# Nanobody variants against 3-ketoacyl-ACP reductase

Our target is a bacterial 3-ketoacyl-ACP reductase: MGDNYFKNKKVVIIGASGNLGQAYTQAFFQAGAHLFLLGRNMNKLAAFSEDIASNIPICSIDITNETSIKVAVSEVQKWSDNIDIVINATGFDVRKSLLSHSEEEINQTMTINLIGAILVSKHFLPLLKNQKGATIVHSGGFADGRLAFPYYSVDVASRAGLFSFIESMNRELKQEKKKMHLTYFCPNAADTPSEKPYHPVWREMGISISSTNQVIQALLKGIKSRKRVILMGQGTKIFTTLNLLSPAIADYLLLRRYGRILKKYFG

We start from this nanobody, numbered sequentially along its chain: QLQLVESGGGLVQAGGSMRLSCAASGFTLGYEMGWHRQAPGKQRELVAKIRADVIKYDDSVKGRFTISRDNTKNTVYLQMNSLKVEDTAVYYCAAAGYKNGKRFDYWGQGTQVTVSS

Modelled complex:
Amino acid sequence: MGDNYFKNKKVVIIGASGNLGQAYTQAFFQAGAHLFLLGRNMNKLAAFSEDIASNIPICSIDITNETSIKVAVSEVQKWSDNIDIVINATGFDVRKSLLSHSEEEINQTMTINLIGAILVSKHFLPLLKNQKGATIVHSGGFADGRLAFPYYSVDVASRAGLFSFIESMNRELKQEKKKMHLTYFCPNAADTPSEKPYHPVWREMGISISSTNQVIQALLKGIKSRKRVILMGQGTKIFTTLNLLSPAIADYLLLRRYGRILKKYFG
Amino acid sequence: QLQLVESGGGLVQAGGSMRLSCAASGFTLGYEMGWHRQAPGKQRELVAKIRADVIKYDDSVKGRFTISRDNTKNTVYLQMNSLKVEDTAVYYCAAAGYKNGKRFDYWGQGTQVTVSS
Repeated sequence: MGDNYFKNKKVVIIGASGNLGQAYTQAFFQAGAHLFLLGRNMNKLAAFSEDIASNIPICSIDITNETSIKVAVSEVQKWSDNIDIVINATGFDVRKSLLSHSEEEINQTMTINLIGAILVSKHFLPLLKNQKGATIVHSGGFADGRLAFPYYSVDVASRAGLFSFIESMNRELKQEKKKMHLTYFCPNAADTPSEKPYHPVWREMGISISSTNQVIQALLKGIKSRKRVILMGQGTKIFTTLNLLSPAIADYLLLRRYGRILKKYFG
Repeated sequence: QLQLVESGGGLVQAGGSMRLSCAASGFTLGYEMGWHRQAPGKQRELVAKIRADVIKYDDSVKGRFTISRDNTKNTVYLQMNSLKVEDTAVYYCAAAGYKNGKRFDYWGQGTQVTVSS
């Protein structure tokens, strides 16, 4: 009884000490996966690891530092050079008008959400099994280049770049006759402590807030189904299709429905 | 290669102190390192373990023994104070490693600690 798909899978989780990272860790552990946890705070990782099961492997990683990534990959390689799944649960969200952004915020957003994800992919791909279903999952944004909200411009740029990188890489992997793929995961607004300050914004926009369990189940189902893009929320596909066909109509509908709300909270 | 070599054992009078060292090159802060001991006729038991800042001691040694780690020297220490005759045992350095996604423990050869009355 139960789903055995993840049993004995080797899963690396980056950002494992964050709210969703911890939830993913518990879900994969309970599904029978073998885990290696990565994050910036070793004491938080060690304490969390002990809460789940003694001696889950851990190592520090700063995805903005290529040397740090190489060290982490070397430690994971001692554990296994034949990995099934890598989950990148890192991200950096700043939402405000362009003119209010500092250069530091812009650089940090691009470095964490795009460059770091590219470097993670570059260095972890050699450890990934050449097998259907093997994947590296990167966290996208709720709003990305397909749902480009006003006051999200820098955030959306980083996420759109990540989406395009993943598309290009999946074609490159197919051309090289590789069986693994990269996955873009776009979770819905989640019921986590880090998202709680934004719940009033989502409610006013009429955007449903997903439980942590719903986010986890969407991720697990999407990985099992070998999806390259995992989207939560049904309206997102309809709107992104409309935006592709008629940007002017999409502008009107998005601004009419959300413009005042987004300006109120992020403007 | 990953290797554990203990040193510092020997004979000490009850109430005395002794420090054990374990040369442990190749083990990062993510590895759980520790000391176990085996007294004559008894099973091997945990004494102390450390991973990052998370430290745990067996109740029989709390307050008397201190485990520490010097990453610049790749060395794990066990400082033993207020030694008792019942602390007499072979002390083993241990590291919890991993192979093919499974736990794999590394053990040293052991060092004898004898506490005389």

Every structure and every change in binding here is a computational prediction, and none is an experimental observation.

## Design 1: A96H

We begin in the binder's CDR3 with A96H, which is predicted to be very harmful. The alanine only grazes target N55, and with histidine there, the nanobody has no reliable placement on the target. Losing so faint a contact hardly explains that; perhaps the ring is too bulky for the base of the loop. We keep A96.

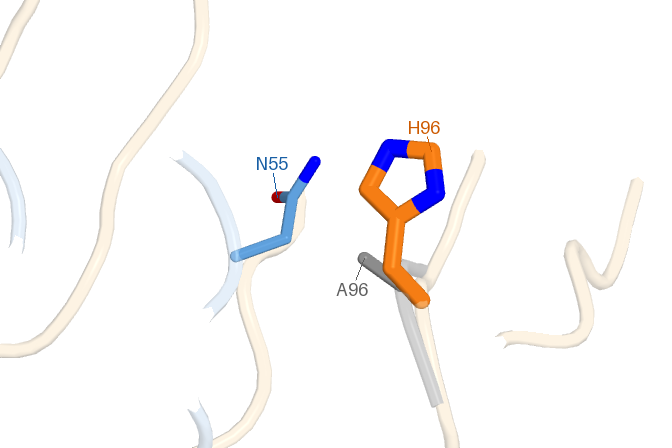
A96H beside target N55, with the old side chain in gray, the new one in orange and the target in blue. These views use one predicted model apiece and draw its polar contacts as dashes; the text goes by what most predictions agree on, which may be fewer bonds.

## Design 2: G97Q

One step along CDR3, G97Q is expected to hurt relative to the starting design. The glycine has no consistent contact with the target, yet the glutamine variant's binding position is uncertain. The contacts offer no explanation, though the loop may need glycine's flexibility or small size. Glycine stays.

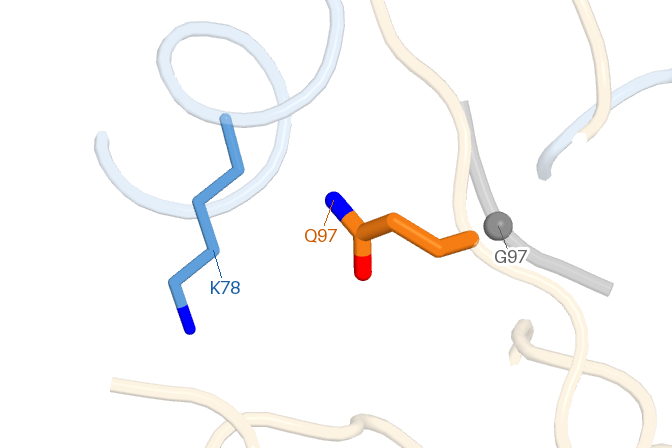
G97Q, shown with target K78.

## Design 3: R51V

Now to CDR2, where R51V is predicted to bind far worse than the start. Consider what this arginine does on the target: it forms a salt bridge with E50, hydrogen-bonds to S49 and the backbone of I56, and rests against I58. Valine is short and has no polar group to offer, which probably explains why no convincing complex emerges. We stay with the start.

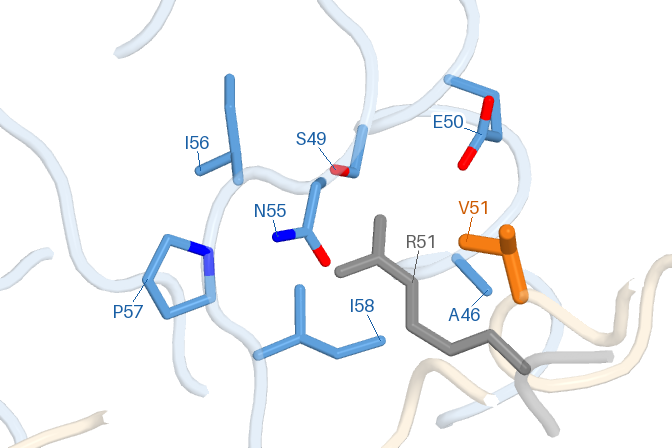
R51V laid onto the earlier design's pose, with target residues including S49, E50, I56 and I58.

## Design 4: L29D

In CDR1, L29D is predicted to be helpful. Leucine only brushes target M42, whereas aspartate settles against it. A charged group is an unusual partner for methionine, so the contact alone is a thin explanation; aspartate may also suit the loop's shape or its exposure to water. This becomes the best design so far, and we carry D29 forward.

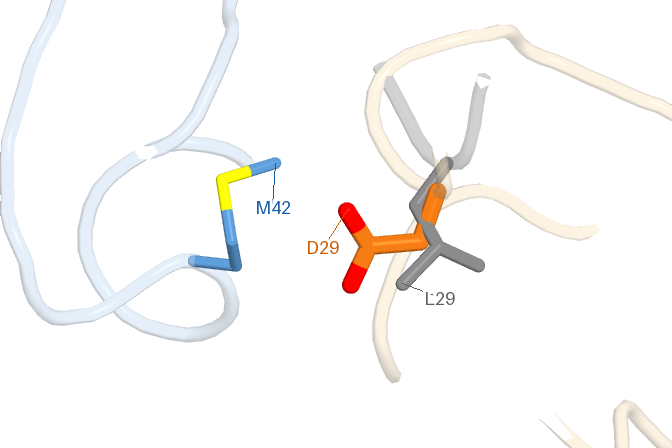
L29D next to target M42.

## Design 5: Y98T

Adding Y98T, in CDR3, is expected to hurt badly. In the best design so far, the tyrosine lies against target N55 and P57 and hydrogen-bonds to the N55 backbone. With threonine, the nanobody cannot be placed with confidence. Aromatic rings pair well with proline, and a small hydroxyl-bearing side chain presumably cannot cover the same surface. We keep Y98.

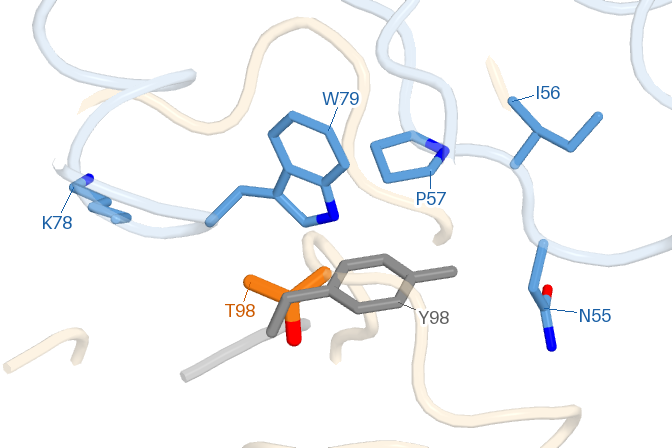
Y98T among target N55, I56, P57, K78 and W79.

## Design 6: V54T

Back in CDR2, V54T is predicted to be very harmful. The valine sits against A46 on a target helix, while the threonine variant has no dependable bound position. These side chains have nearly the same shape, with a hydroxyl replacing a methyl, so the likely lesson is that this spot prefers a nonpolar surface. Valine remains.

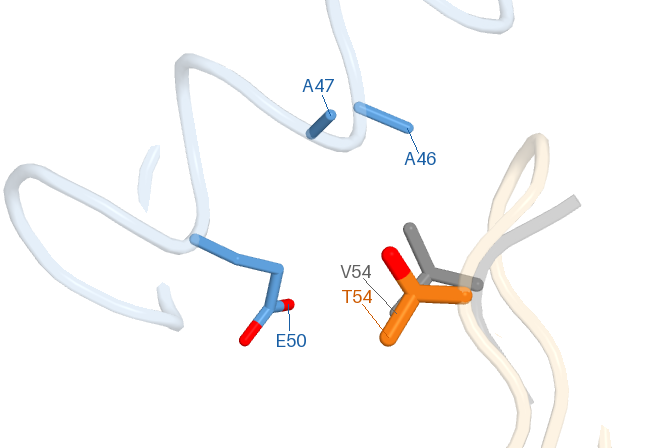
V54T laid onto the earlier design's pose, near target A46, A47 and E50.

## Design 7: G30T

With G30T in CDR1, the nanobody is predicted to bind far worse than the best design so far. The glycine makes only glancing contact with target M42 and I58, and threonine leaves the arrangement of the complex in doubt. A branched side chain may crowd this spot or restrict the backbone. We leave the mutation behind.

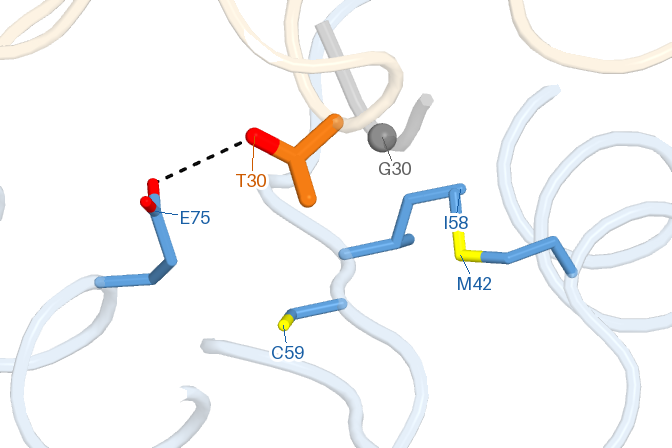
G30T with target M42, I58, C59 and E75.

## Design 8: G30I

At the same position, G30I is expected to hurt. Isoleucine finds no lasting contact to replace glycine's light touch on target M42 and I58, and the nanobody shifts. Binder T28 and Y31 lose target E75. Instead, Y31 meets target P57 and hydrogen-bonds to the backbone of target I58, a residue that binder A52 now touches too. Binder E32 also moves away from the like charge of target E50.

Apparently these gains do not repay the losses. Taken with threonine, the result suggests that the original fit has little room for a branched side chain here. We keep G30.

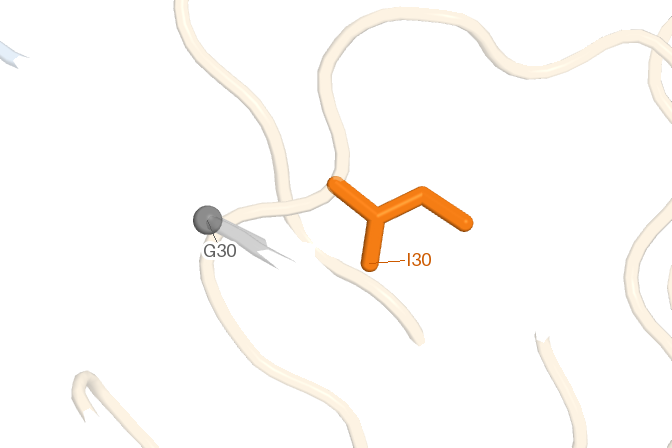
G30I with the old binder laid onto the new pose and no target residue near enough to draw.

## Design 9: A52N

Next is A52N in CDR2, predicted to be strongly harmful. Alanine's methyl group nestles against target M42, a natural nonpolar pairing. Asparagine is both larger and more polar, and either property could be why this variant has no trustworthy placement. The best design so far still carries only L29D.

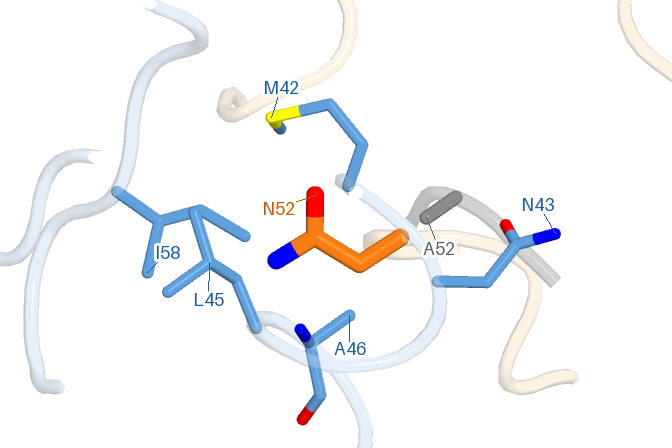
A52N laid onto the earlier design's pose, with target M42, N43, L45, A46 and I58.

## Design 10: G101E

In CDR3, G101E is expected to help. In the best design so far, the glycine just skims target W79. Glutamate lies against target N55 and hydrogen-bonds to it through its own backbone. Other contacts appear as well: binder R51 reaches target N55, and binder Y98 gains packing against target F36 and a hydrogen bond to target E75.

The glutamate makes no salt bridge, so the benefit may come from a better-seated loop. We carry E101 forward with D29.

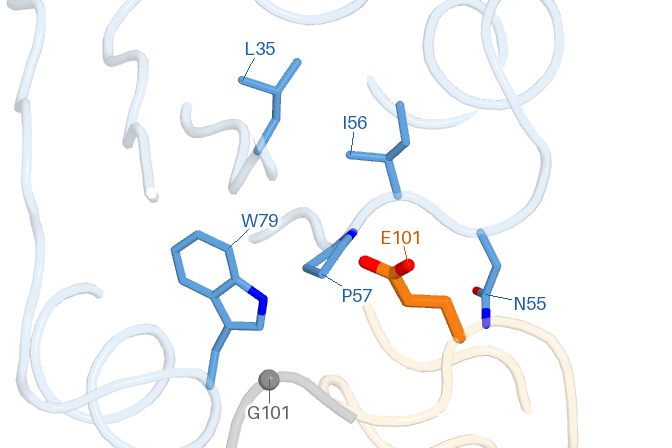
G101E with the old binder laid onto the new pose, near target residues including N55, P57 and W79.

## Design 11: R51S

On that background, the CDR2 mutation R51S is predicted to bind far worse. Here the arginine hydrogen-bonds to target S49, N55 and the I56 backbone, pairs with the charge of E50, and leans on N55 and I58. Serine yields no credible complex. It can form hydrogen bonds, but is probably much too short to reach these partners. Arginine stays.

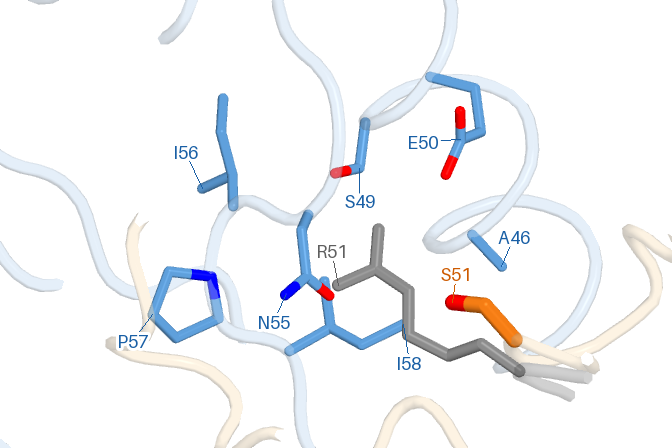
R51S laid onto the earlier design's pose, with target residues including S49, E50, N55, I56 and I58.

## Design 12: D53G

Also in CDR2, D53G is predicted to bind better. The aspartate touches target N43 and hydrogen-bonds to it through both side chain and backbone. Glycine keeps only the backbone bond, so these contacts do not explain the gain. Possibly glycine lets the turn relax, or avoids the cost of drawing a charge out of water. G53 joins D29 and E101 in the best design so far.

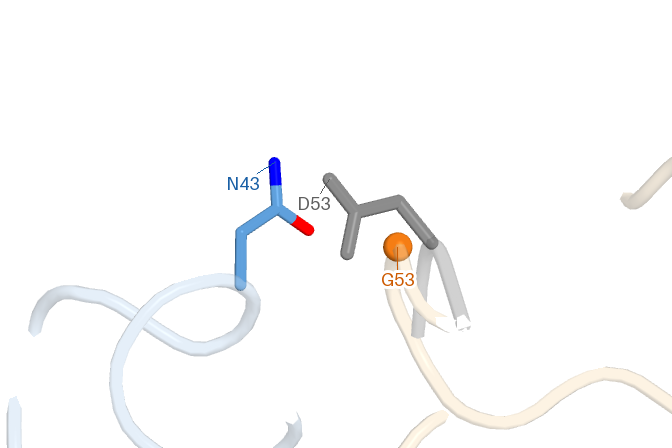
D53G beside target N43.

## Design 13: R51K

R51K, in CDR2, is predicted to be harmless, leaving binding about the same. Lysine preserves the hydrogen bond to the target's I56 backbone and the packing against I58, but gives up S49 and N55. Elsewhere, the backbone of binder G26 gains a hydrogen bond to target K78, while binder V54 loses touch with target E50.

Set beside valine and serine, this suggests that the position needs a long, positively charged hydrogen-bond donor. Notice that the best design so far already lacks the salt bridge from R51 to target E50, so that pairing seems dispensable. With nothing gained, we keep arginine.

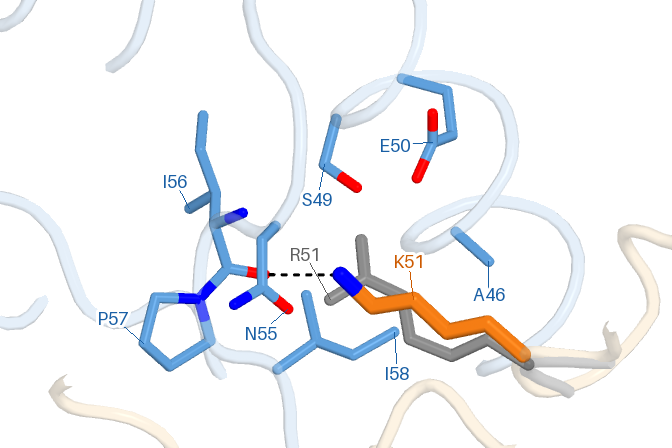
R51K with target residues including S49, E50, N55, I56 and I58.

## Design 14: E101T

In CDR3, E101T is expected neither to help nor to hurt. Both residues rest against target N55. Where glutamate hydrogen-bonds through its own backbone, threonine bonds to the backbone of N55. We can infer that engaging this asparagine matters more than carrying a negative charge. E101 stays in place.

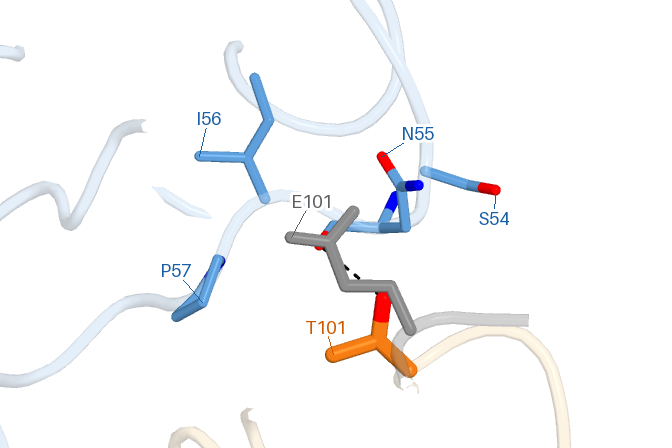
E101T alongside target S54, N55, I56 and P57.

## Design 15: Y98N

The CDR3 mutation Y98N is predicted to be very harmful. In the best design so far, tyrosine fits among target F36, P57, E75, K78 and W79, and hydrogen-bonds to E75. Asparagine retains F36 and P57 and finds a hydrogen bond to the target's I58 backbone, but loses the helix residues E75, K78 and W79.

Meanwhile, binder N100 gains a hydrogen bond to target W79, and binder V54 parts from target E50. The new polar contacts seem a poor substitute for the ring's broad packing, and we keep tyrosine.

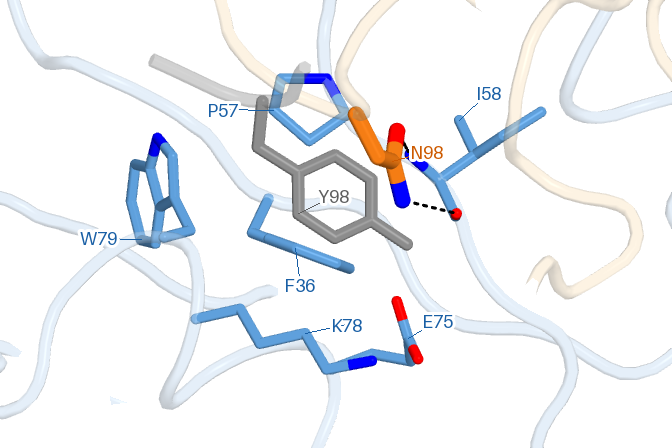
Y98N among target F36, P57, I58, E75, K78 and W79.

## Design 16: Y98R

At the same position, Y98R is expected to hurt severely. Arginine is long and could in principle pair with target E75, yet tyrosine's contacts give way to a complex with no well-defined arrangement. Together with threonine and asparagine, this suggests that neither length nor hydrogen bonding replaces the aromatic ring. Y98 remains.

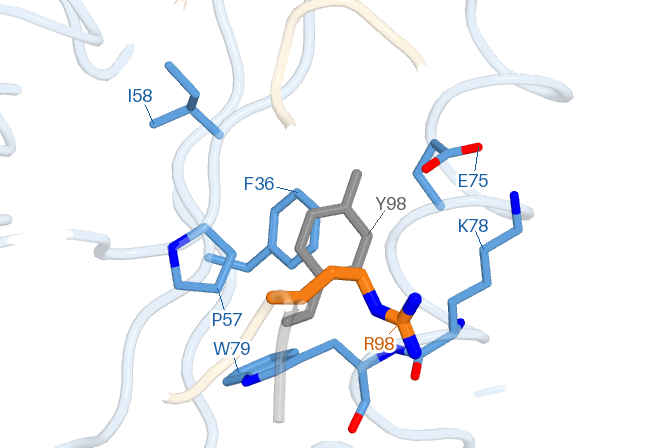
Y98R laid onto the earlier design's pose, with target F36, P57, I58, E75, K78 and W79.

## L29D, D53G and G101E together

The best design overall is design 12, which combines L29D, D53G and G101E. It is predicted to bind far better than the start, although confidence in its modelled interface is only moderate.

Here is its sequence: QLQLVESGGGLVQAGGSMRLSCAASGFTDGYEMGWHRQAPGKQRELVAKIRAGVIKYDDSVKGRFTISRDNTKNTVYLQMNSLKVEDTAVYYCAAAGYKNEKRFDYWGQGTQVTVSS

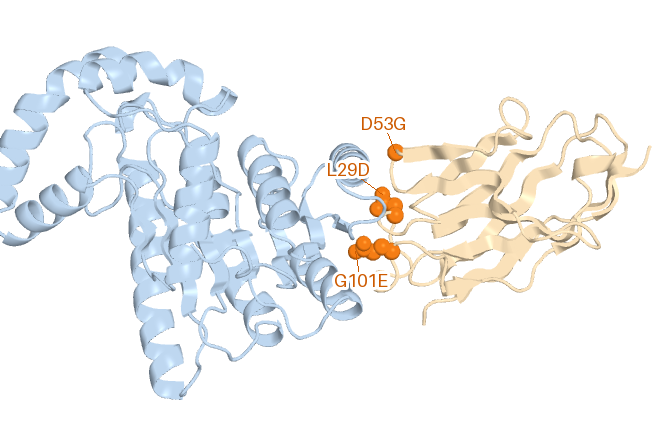
The whole final complex, with the target in pale blue, the binder in pale orange and the side chains changed by L29D, D53G and G101E as orange spheres.

## What this target wants from a binder

The predictions favor an interface built around binder positions 98 and 51. At 98, they favor tyrosine, spanning target F36, P57, K78 and W79 and hydrogen-bonding to E75; other aromatic residues are untested. At 51, they favor arginine or lysine, long enough to reach the target's I56 backbone and lie against I58.

Around these, the favored residues are compact and nonpolar: binder A52 against target M42, and binder V54 against target A46. Aspartate is preferred to leucine at 29, and glycine to aspartate at 53, where a backbone bond to target N43 appears sufficient. At 101, glutamate and threonine serve about equally well against target N55. Binder T28 and Y31 meet target E75, and binder K56 forms a salt bridge with target E50, but no mutation tests their importance.

The predictions argue against short side chains at 51, removing the ring at 98, polar replacements at 52 and 54, and added bulk at G30, A96 or G97. A small residue that makes little contact with the target does not necessarily mark room for a larger one.